The target is a bacterial cupin type-1 domain-containing protein.

Target sequence: MQKIILPFLAFVVALAFANKPSVQTQNAPPASPHLPRGTATDVSGAEIQSLVQKTAADRVSDQAIRVVSINGEYNVGLGVVHRAKTSGAQAGGGIEHSRITEIYHVIEGNATLVTGGSMDNTSEFPADHPVVAVLNGPSTRGGPLQNGVSRKIGPGDVVIIPPNTPHWFSEISSDQIVYLVVRVDPHKVLPAGYMPK

Starting nanobody, numbered sequentially: EVQLVESGGGLVQAGGSLRLSCAASGFIFPKDYMDWYRQAPGKQRVVVASITSKGSTEYSNSVKGRFTISRDNAKNTVYLQMNSLKPEDTAVYYCAATDFDPKTRILQLYWGQGTQVTVSS

Structure prediction before any mutation:
Amino acid sequence: MQKIILPFLAFVVALAFANKPSVQTQNAPPASPHLPRGTATDVSGAEIQSLVQKTAADRVSDQAIRVVSINGEYNVGLGVVHRAKTSGAQAGGGIEHSRITEIYHVIEGNATLVTGGSMDNTSEFPADHPVVAVLNGPSTRGGPLQNGVSRKIGPGDVVIIPPNTPHWFSEISSDQIVYLVVRVDPHKVLPAGYMPK
Amino acid sequence: EVQLVESGGGLVQAGGSLRLSCAASGFIFPKDYMDWYRQAPGKQRVVVASITSKGSTEYSNSVKGRFTISRDNAKNTVYLQMNSLKPEDTAVYYCAATDFDPKTRILQLYWGQGTQVTVSS
């Protein structure tokens, strides 16, 4: 009677050790309640103003300032955009980005921003175009926004523009508009580690 | 200084043809992306045709098959051949260039002053 119990118990123990998935427990993300400690990235107001002042006042400029990797999981981009006063004189029609969310924060000036709806006569930017490779990731431009939502924006205002949301400035009523753009990049389509020379 | 100067606009009957030219001065060719835009009265400025630094072309559906964009890098010039013109093609036509400095990563848009095209019925 003791012979049967001993062989069965030894067999169960051996099978249990043989089936231990030790690699899977090390491969899984930690069950920690928080990520590792990070280091903040600072961009001063003086740096931002200096970058804007290097651009010509009579045209559109879009400048990437930083692309910060967040633990290799996603990126956060920061840029500054300047647009001269115009009624429809900017790069015409609408644009949308398929991979990133943009957050505008207006520093100076006033404009009418149109978001949503649809665009006519669309074309994709080539993958090697700087709009795609450096600034906004995969992007489509088109004609005027149909059934979009208009609002006036000015200093201090914030707009969050999700992926696949057409957007366009229909009017820039001040001498210029200057705004920060934060680009949330969950798909890592922006060049991580970018900073100006 | 980079400058873009359009020429070749004018008055034409429906079904006619025009050829627009955009002469660039400064440093733009051959790395630049060049576009033709148009702005009809009371309308937004919209892209009509595009040509990449590699010579690939794109057209809006409203002009595909009727308009042809081309470039001559030796002359720093972009052309728009407009055939089978319609009254709805009446607009100011603008040349645009996208210049990107890979060292500073500054993208800048340059615009010409425009040339009027009027298509009468």
């Amino acid at each position: 009677m003791q012979k049967i119990i001993l062989p069965f118990l030894a067999f169960v123990v051996a099978l249990a050790f043989a089936n231990k998935p030790s690699v899977q427990t090390q491969n899984a993300p930690p069950a920690s309640p928080h990520l590792p400690r990070g280091t903040a990235t600072d961009v001063s107001g003086a740096e931002i103003q200096s970058l804007v002042q290097k651009t010509a006042a009579d045209r559109v400029s879009d400048q990437a300032i930083r692309v910060v990797s967040i633990n290799g999981e996603y990126n956060v981009g920061l840029g500054v955009v300047h647009r001269a006063k115009t009624s429809g004189a900017q790069a015409g029609g609408g644009i949308e980005h398929s991979r990133i969310t943009e957050i505008y924060h207006v520093i100076e000036g006033n404009a009418t921003l149109v978001t949503g709806g649809s665009m006519d006569n669309t074309s994709e930017f080539p993958a090697d175009h700087p709009v795609v490779a450096v600034l906004n990731g995969p992007s489509t431009r088109g004609g005027p926004l149909q059934n979009g939502v208009s609002r006036k924006i000015g200093p201090g205002d914030v707009v969050i523009i999700p992926p696949n949301t057409p957007h366009w400035f229909s009017e820039i009523s001040s001498d210029q508009i200057v705004y920060l753009v934060v680009r949330v990049d969950p798909h890592k389509v922006l060049p991580a580690g970018y900073m100006p020379k | 200084e980079v400058q873009l100067v359009e020429s070749g606009g004018g008055l034409v009957q429906a079904g006619g043809s025009l050829r627009l030219s955009c002469a660039a001065s400064g440093f733009i060719f051959p790395k630049d992306y060049m576009d033709w835009y148009r702005q009809a009265p009371g309308k937004q400025r919209v892209v009509v045709a595009s040509i990449t630094s590699k010579g690939s072309t794109e057209y809006s559906n409203s002009v595909k098959g009727r308009f042809t964009i081309s470039r001559d890098n030796a002359k720093n010039t972009v052309y728009l051949q407009m055939n089978s013109l319609k009254p709805e093609d009446t607009a100011v036509y603008y040349c645009a260039a996208t210049d990107f400095d890979p060292k500073t990563r500054i993208l800048q848009l340059y615009w010409g002053q425009g040339t009027q095209v009027t298509v009468s019925s």

All structures, and all verdicts on whether binding rises, falls or holds, are computed rather than measured.

## Variant 1

If we replace Q with Y at position 108 in the binder's CDR3 loop, should we expect improvement?

Result: No, expect no meaningful change. Tyrosine keeps glutamine's contact with target S61 and also reaches R59, while binder R105 loses touch with target V134. The starting sequence remains the working design.

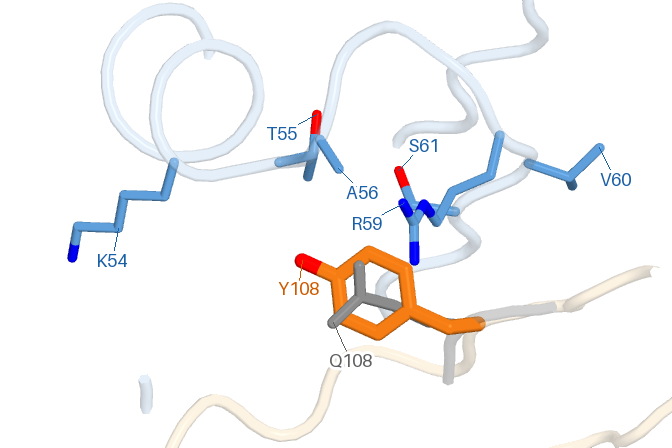
Q to Y at position 108, with the old side chain gray, the new one orange and target residues, including R59 and S61, blue. The close-ups each come from a single predicted structure, whose polar contacts are dashed; only those that persist from model to model count as bonds in the text.

## Variant 2

Do R to L at position 105 and I to L at position 106, both in CDR3, strengthen, weaken or preserve binding?

Result: They greatly strengthen it, by this estimate. Binder R105 lay against target V134 and Y194; L105 nestles among A64, Y194, M195 and P196, and its backbone hydrogen bonds to Q63 and A64. Position 106 still touches target Q63, and the backbones of binder K103 and T104 gain bonds to target K197 and Q63.

Leucine probably suits this largely nonpolar patch better than charged arginine, though neither replacement can be credited alone. Both enter the working design.

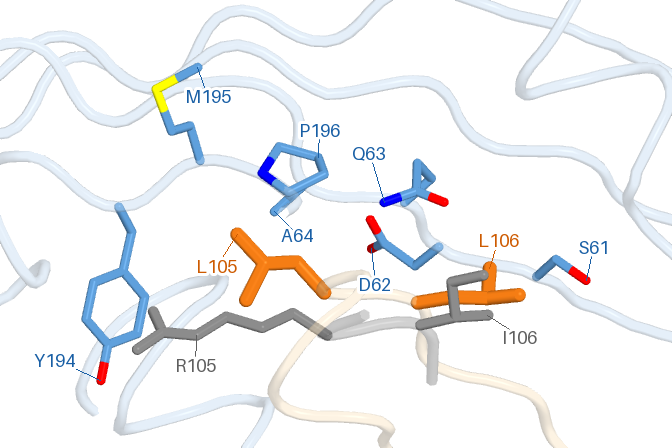
R to L at position 105 and I to L at position 106, with target Q63, A64 and Y194 through P196.

## Variant 3

Suppose CDR3 carries L to K at position 109. Is the binder poorer?

Result: Yes, it is predicted to be poorer. The backbone bond to target V60 survives, but leucine's packing there disappears, and lysine sits near the positive target R141. Lost nonpolar contact and charge repulsion may both contribute. L109 stays.

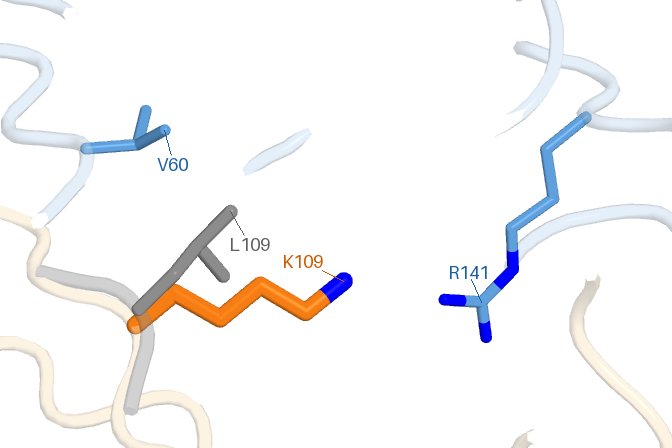
L to K at position 109, with target V60 and R141.

## Variant 4

Evaluate D to Q at position 35 in CDR1 with F to Y at position 100 in CDR3: better, worse or equivalent?

Result: Far worse, by prediction. In the working design, D35 forms a salt bridge with target R141, and F100 rests on target P130 and V134. The variant cannot be placed reliably, so its contacts are unknown. Removing the negative charge is a plausible cause, but this pair does not isolate it. Neither replacement is kept.

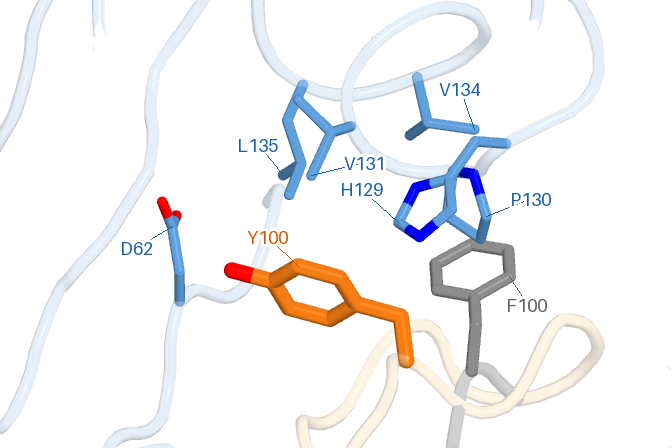
F to Y at position 100, with target P130, V134 and L135.

## Variant 5

Should we expect improvement from E to N at position 58 in CDR2 with L to Y at position 106?

Result: No, expect a steep decline. Binder E58 only grazed the target, whereas N58 hydrogen bonds to the backbone of target E124. Y106 touches target S61 as well as Q63, but binder T104 and L105 lose their backbone bonds to Q63. The bulkier ring may displace CDR3, although either replacement could be responsible. Both are dropped.

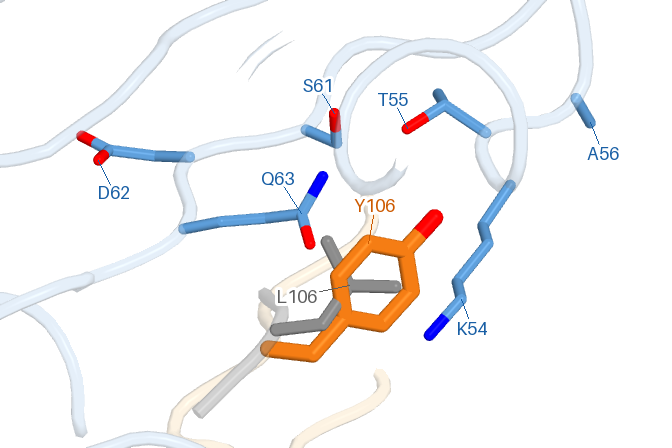
L to Y at position 106, with target S61 and Q63.

## Variant 6

What is the best estimate for D to N at position 101 in CDR3: stronger, weaker or preserved binding?

Result: Preserved, by this estimate. Neither residue makes lasting contact with the target, which may explain why the charge matters little. Binder L107 loses its packing against target D62 at no evident cost. D101 stays.

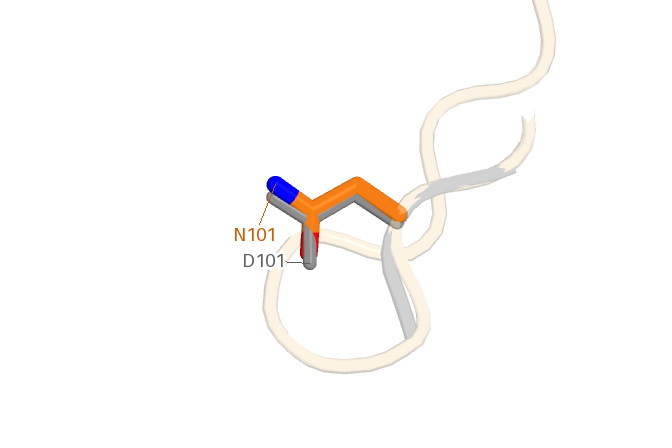
D to N at position 101, with no target residue close enough to draw.

## Variant 7

Suppose CDR1 has Y to Q at position 33. Does the binder become poorer?

Result: Yes, a poorer binder is expected. Tyrosine lies along target D128, H129 and P130 and hydrogen bonds to the D128 backbone. Glutamine retains only the H129 contact, suggesting that a flexible polar chain cannot match a flat ring against proline. The replacement is dropped.

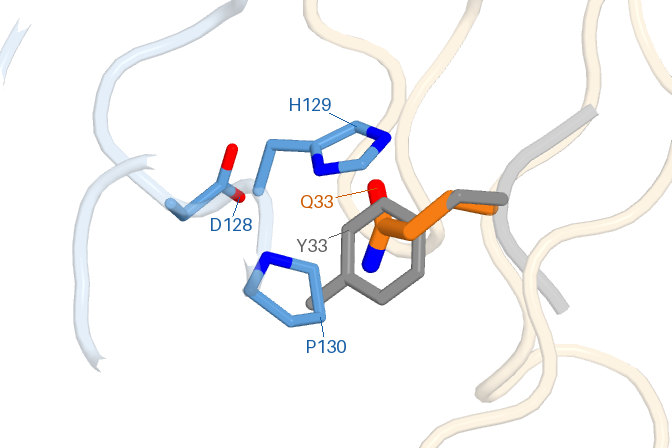
Y to Q at position 33, with target D128, H129 and P130.

## Variant 8

Evaluate Y to H at position 33 with F to Y at position 100: better, worse or equivalent?

Result: Equivalent, as modelled. H33 keeps a ring against target H129 and P130 but lets go of D128, which gains a hydrogen bond from binder T52. Y100 preserves the contacts with target P130 and V134 and adds a hydrogen bond to Y194. The two effects could be small or could cancel. The working design is unchanged.

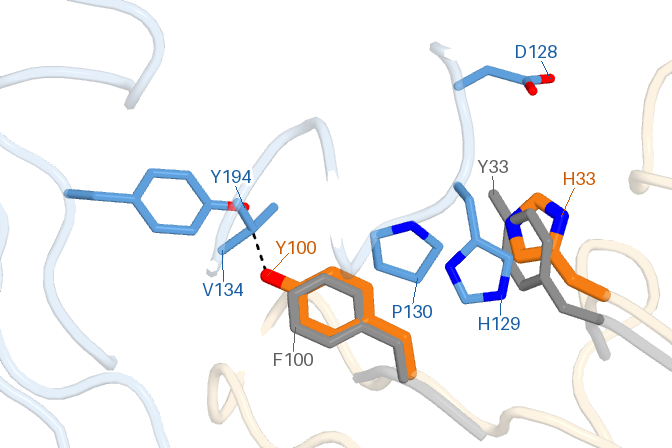
Y to H at position 33 and F to Y at position 100, with target H129, P130, V134 and Y194.

## Variant 9

If we introduce D to W at position 35 and L to T at position 106, should the binder improve?

Result: No, expect a large decline. No dependable structure of the complex emerges. Tryptophan puts a bulky neutral ring where aspartate paired with target R141, and threonine shortens the side chain facing target Q63. Either could hurt, and neither is kept.

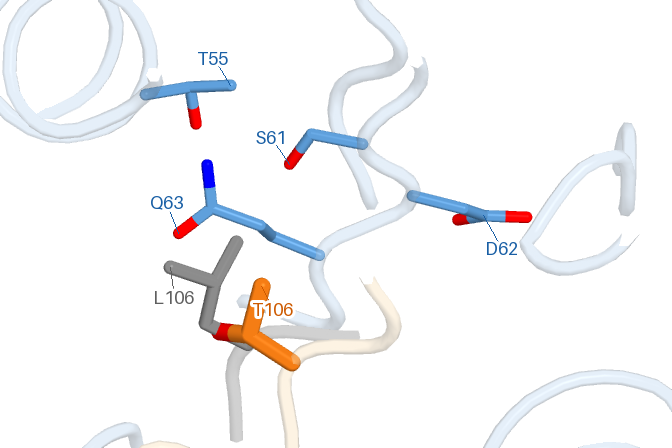
L to T at position 106, with target S61, D62 and Q63.

## Variant 10

Does Y to H at position 33, on its own, strengthen, weaken or preserve binding?

Result: It strengthens predicted binding. Histidine gives up tyrosine's contacts with target D128 while staying against H129 and P130. Binder T52 and S56 now hydrogen bond to D128, and T52 also meets H129, perhaps because the smaller ring leaves room for CDR2. This suggests that Y100 offsets the benefit in variant 8. H33 joins the working design.

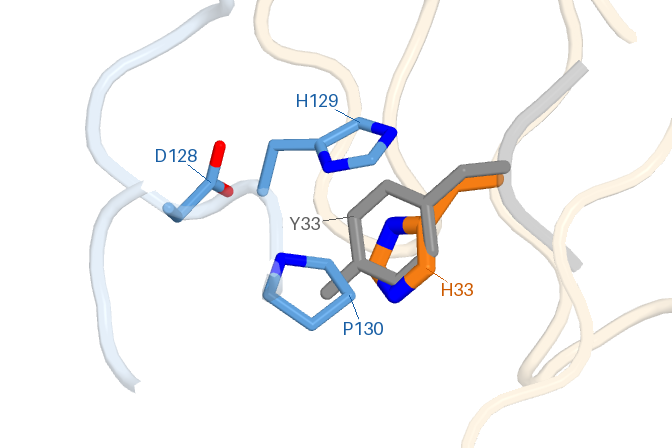
Y to H at position 33, with target D128, H129 and P130.

## Variant 11

Suppose CDR3 carries Y to P at position 110. Is this a poorer binder?

Result: Yes, a much poorer one, by prediction. Proline still touches target R59 but loses tyrosine's hydrogen bond to it. Backbone bonds from binder T104 and L105 to target Q63 and A64, respectively, also vanish, so proline's restricted geometry may distort the loop. Y110 stays.

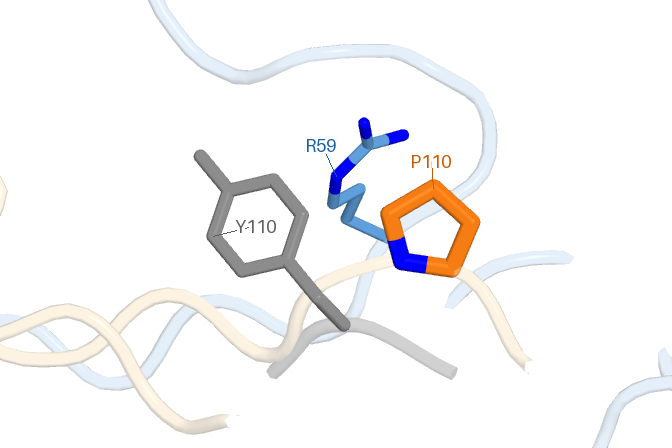
Y to P at position 110, with target R59.

## Variant 12

Evaluate Y to H at position 59 in CDR2 with L to K at position 107 in CDR3: better, worse or equivalent?

Result: Far worse, as computed. In the working design, the Y59 backbone bonds to target S123, while L107 sits among target D62, P130 and L135. The variant's placement is too uncertain to give contacts. Burying a charge beside proline and leucine could be costly, though H59 may contribute. Both are dropped.

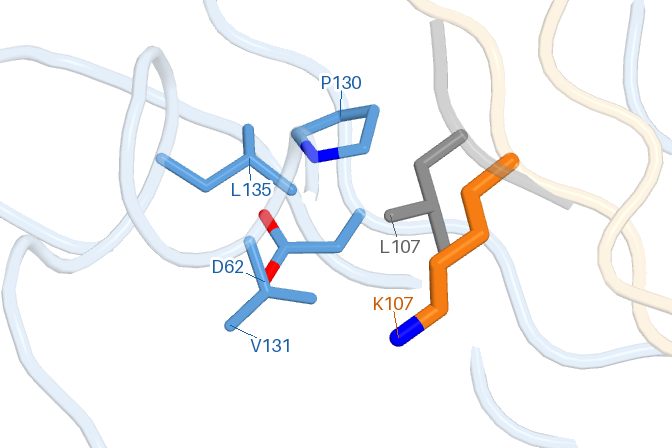
L to K at position 107, with target D62, P130 and L135.

## Variant 13

Should we expect improvement from E to K at position 58 with L to Y at position 107?

Result: No, expect a sharp decline. K58 turns a like-charge encounter with target E124 into a salt bridge. Y107 keeps target D62 and L135 but trades P130 for H129 and V131. Meanwhile, binder S56 and Y59 lose hydrogen bonds, and T98 loses contact with target H129. Tyrosine may be too large here, though its effect is not isolated. Neither is kept.

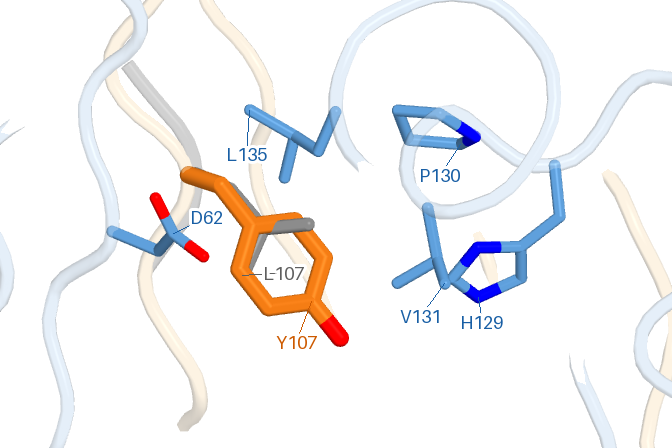
L to Y at position 107, with target D62, H129, V131 and L135.

## Variant 14

What is the best estimate for D to I at position 32 in CDR1: stronger, weaker or preserved binding?

Result: Stronger, by this estimate. A nonpolar side chain replaces an acidic one, but neither touches the target consistently, so the contacts do not explain the gain. I32 joins the working design.

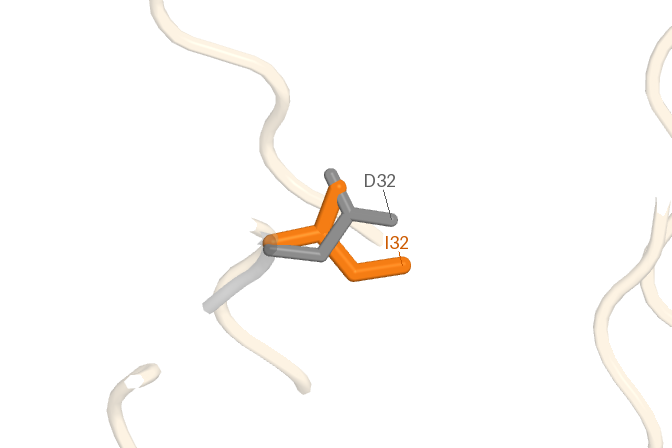
D to I at position 32, with no target residue close enough to draw.

## Variant 15

Suppose D to H at position 35 is the only replacement. Does the binder become poorer?

Result: Yes, it is predicted to be far poorer. The variant has no reliable docked position. Histidine is larger than aspartate and lacks the negative charge that pairs with target R141. Together with variants 4 and 9, this points to that salt bridge as an anchor. D35 stays.

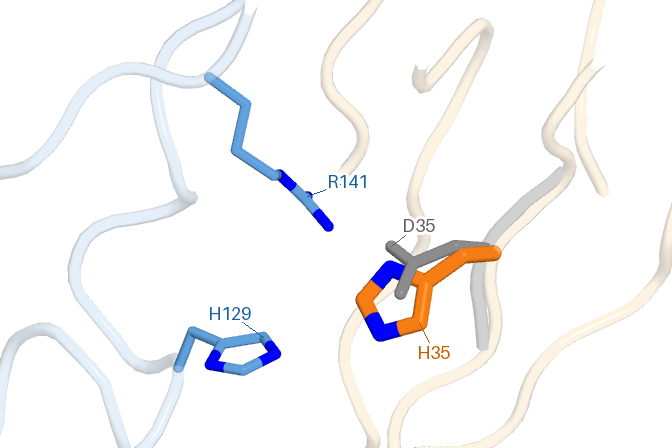
D to H at position 35, overlaid on the working design's pose, with target H129 and R141.

## Variant 16

Evaluate S to R at position 56 in CDR2 with L to K at position 107: better, worse or equivalent?

Result: Far worse, as modelled. R56 exchanges serine's hydrogen bond to target D128 for a salt bridge. K107 retains the backbone bond to target D62 but leaves P130, and binder Q44 and K103 lose hydrogen bonds. Every variant replacing L107 fares badly, suggesting that leucine's shape and nonpolar surface matter, though each carries a second replacement. Both are dropped.

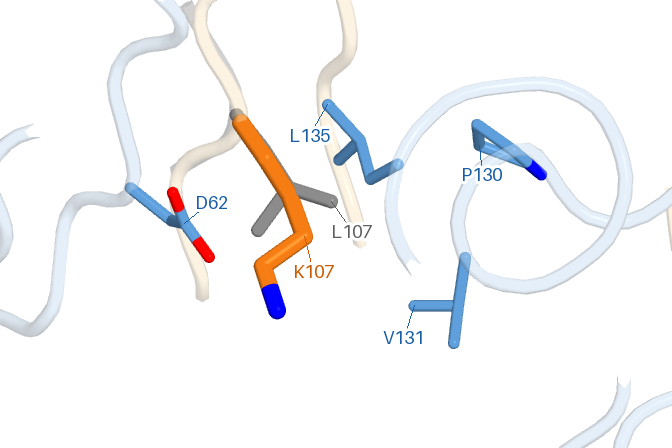
L to K at position 107, with target D62, P130, V131 and L135.

## Variant 17

If we introduce F to M at position 100 and Y to Q at position 110, should the binder improve?

Result: No, expect a large decline. M100 keeps target P130 and V134 and adds L135. Q110 still hydrogen bonds to target R59 but no longer lies against it, while binder L105 loses its bond to target Q63 and its contact with M195. One or both aromatic rings may help seat CDR3. Neither replacement is kept.

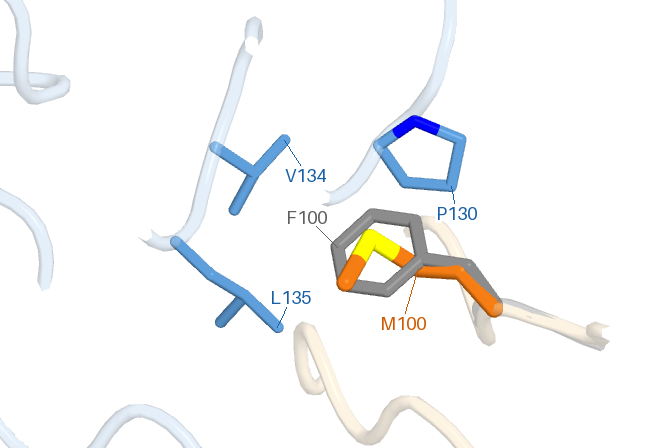
F to M at position 100, with target P130, V134 and L135.

## Variant 18

Does K to E at position 103 in CDR3 strengthen, weaken or preserve binding?

Result: It preserves predicted binding. Both residues pair with target K197 backbone to backbone, and glutamate adds some packing there. A bond that needs no side chain may explain why reversing the charge matters little. K103 stays.

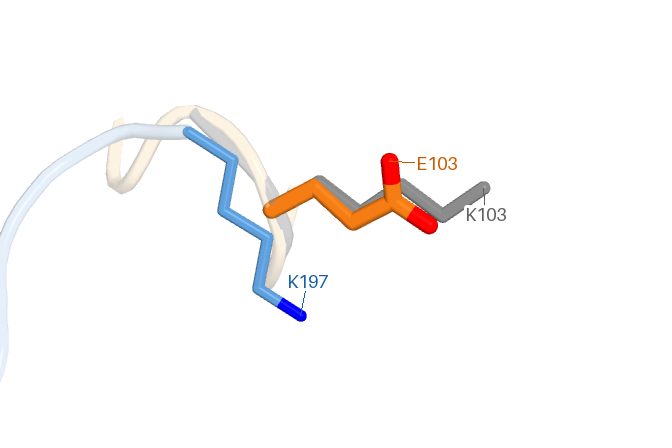
K to E at position 103, with target K197.

## What the predictions favor

The best design is variant 14, predicted to bind far better than the start. It carries D to I at position 32, Y to H at position 33, R to L at position 105 and I to L at position 106.

Final sequence: EVQLVESGGGLVQAGGSLRLSCAASGFIFPKIHMDWYRQAPGKQRVVVASITSKGSTEYSNSVKGRFTISRDNAKNTVYLQMNSLKPEDTAVYYCAATDFDPKTLLLQLYWGQGTQVTVSS

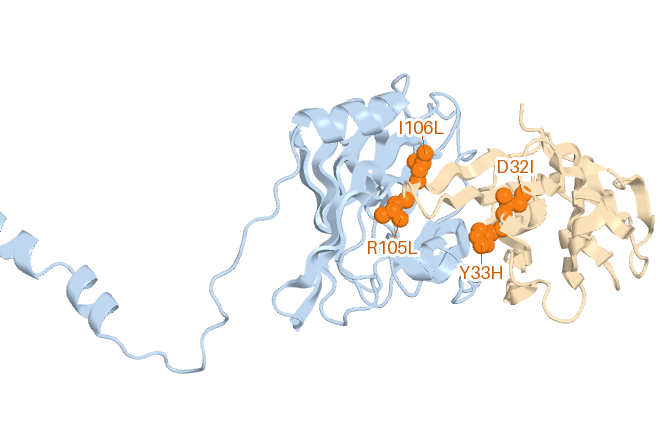
The final complex, with the target pale blue, the binder pale orange and side chains that differ from the start as orange spheres.

The predictions favor a CDR3 whose backbone pairs with the target strand from V60 to A64. Leucine suits binder positions 105, 106, 107 and 109, which face target Y194 through P196, Q63, P130 with L135, and V60, respectively. Aromatic F100 and Y110 appear to support this loop.

Elsewhere, they favor a small acidic side chain, aspartate, at binder position 35 opposite target R141. A compact ring at position 33 suits target H129 and P130, with small polar T52 and S56 on the binder bonding to target D128. Isoleucine is favored over aspartate at position 32, for no clear reason.

They argue against replacing D35, putting lysine at 109 or proline at 110, and, less certainly, putting tyrosine at 100, 106 or 107 or lysine at 107. An added salt bridge is no assurance of better predicted binding when established contacts are lost alongside it.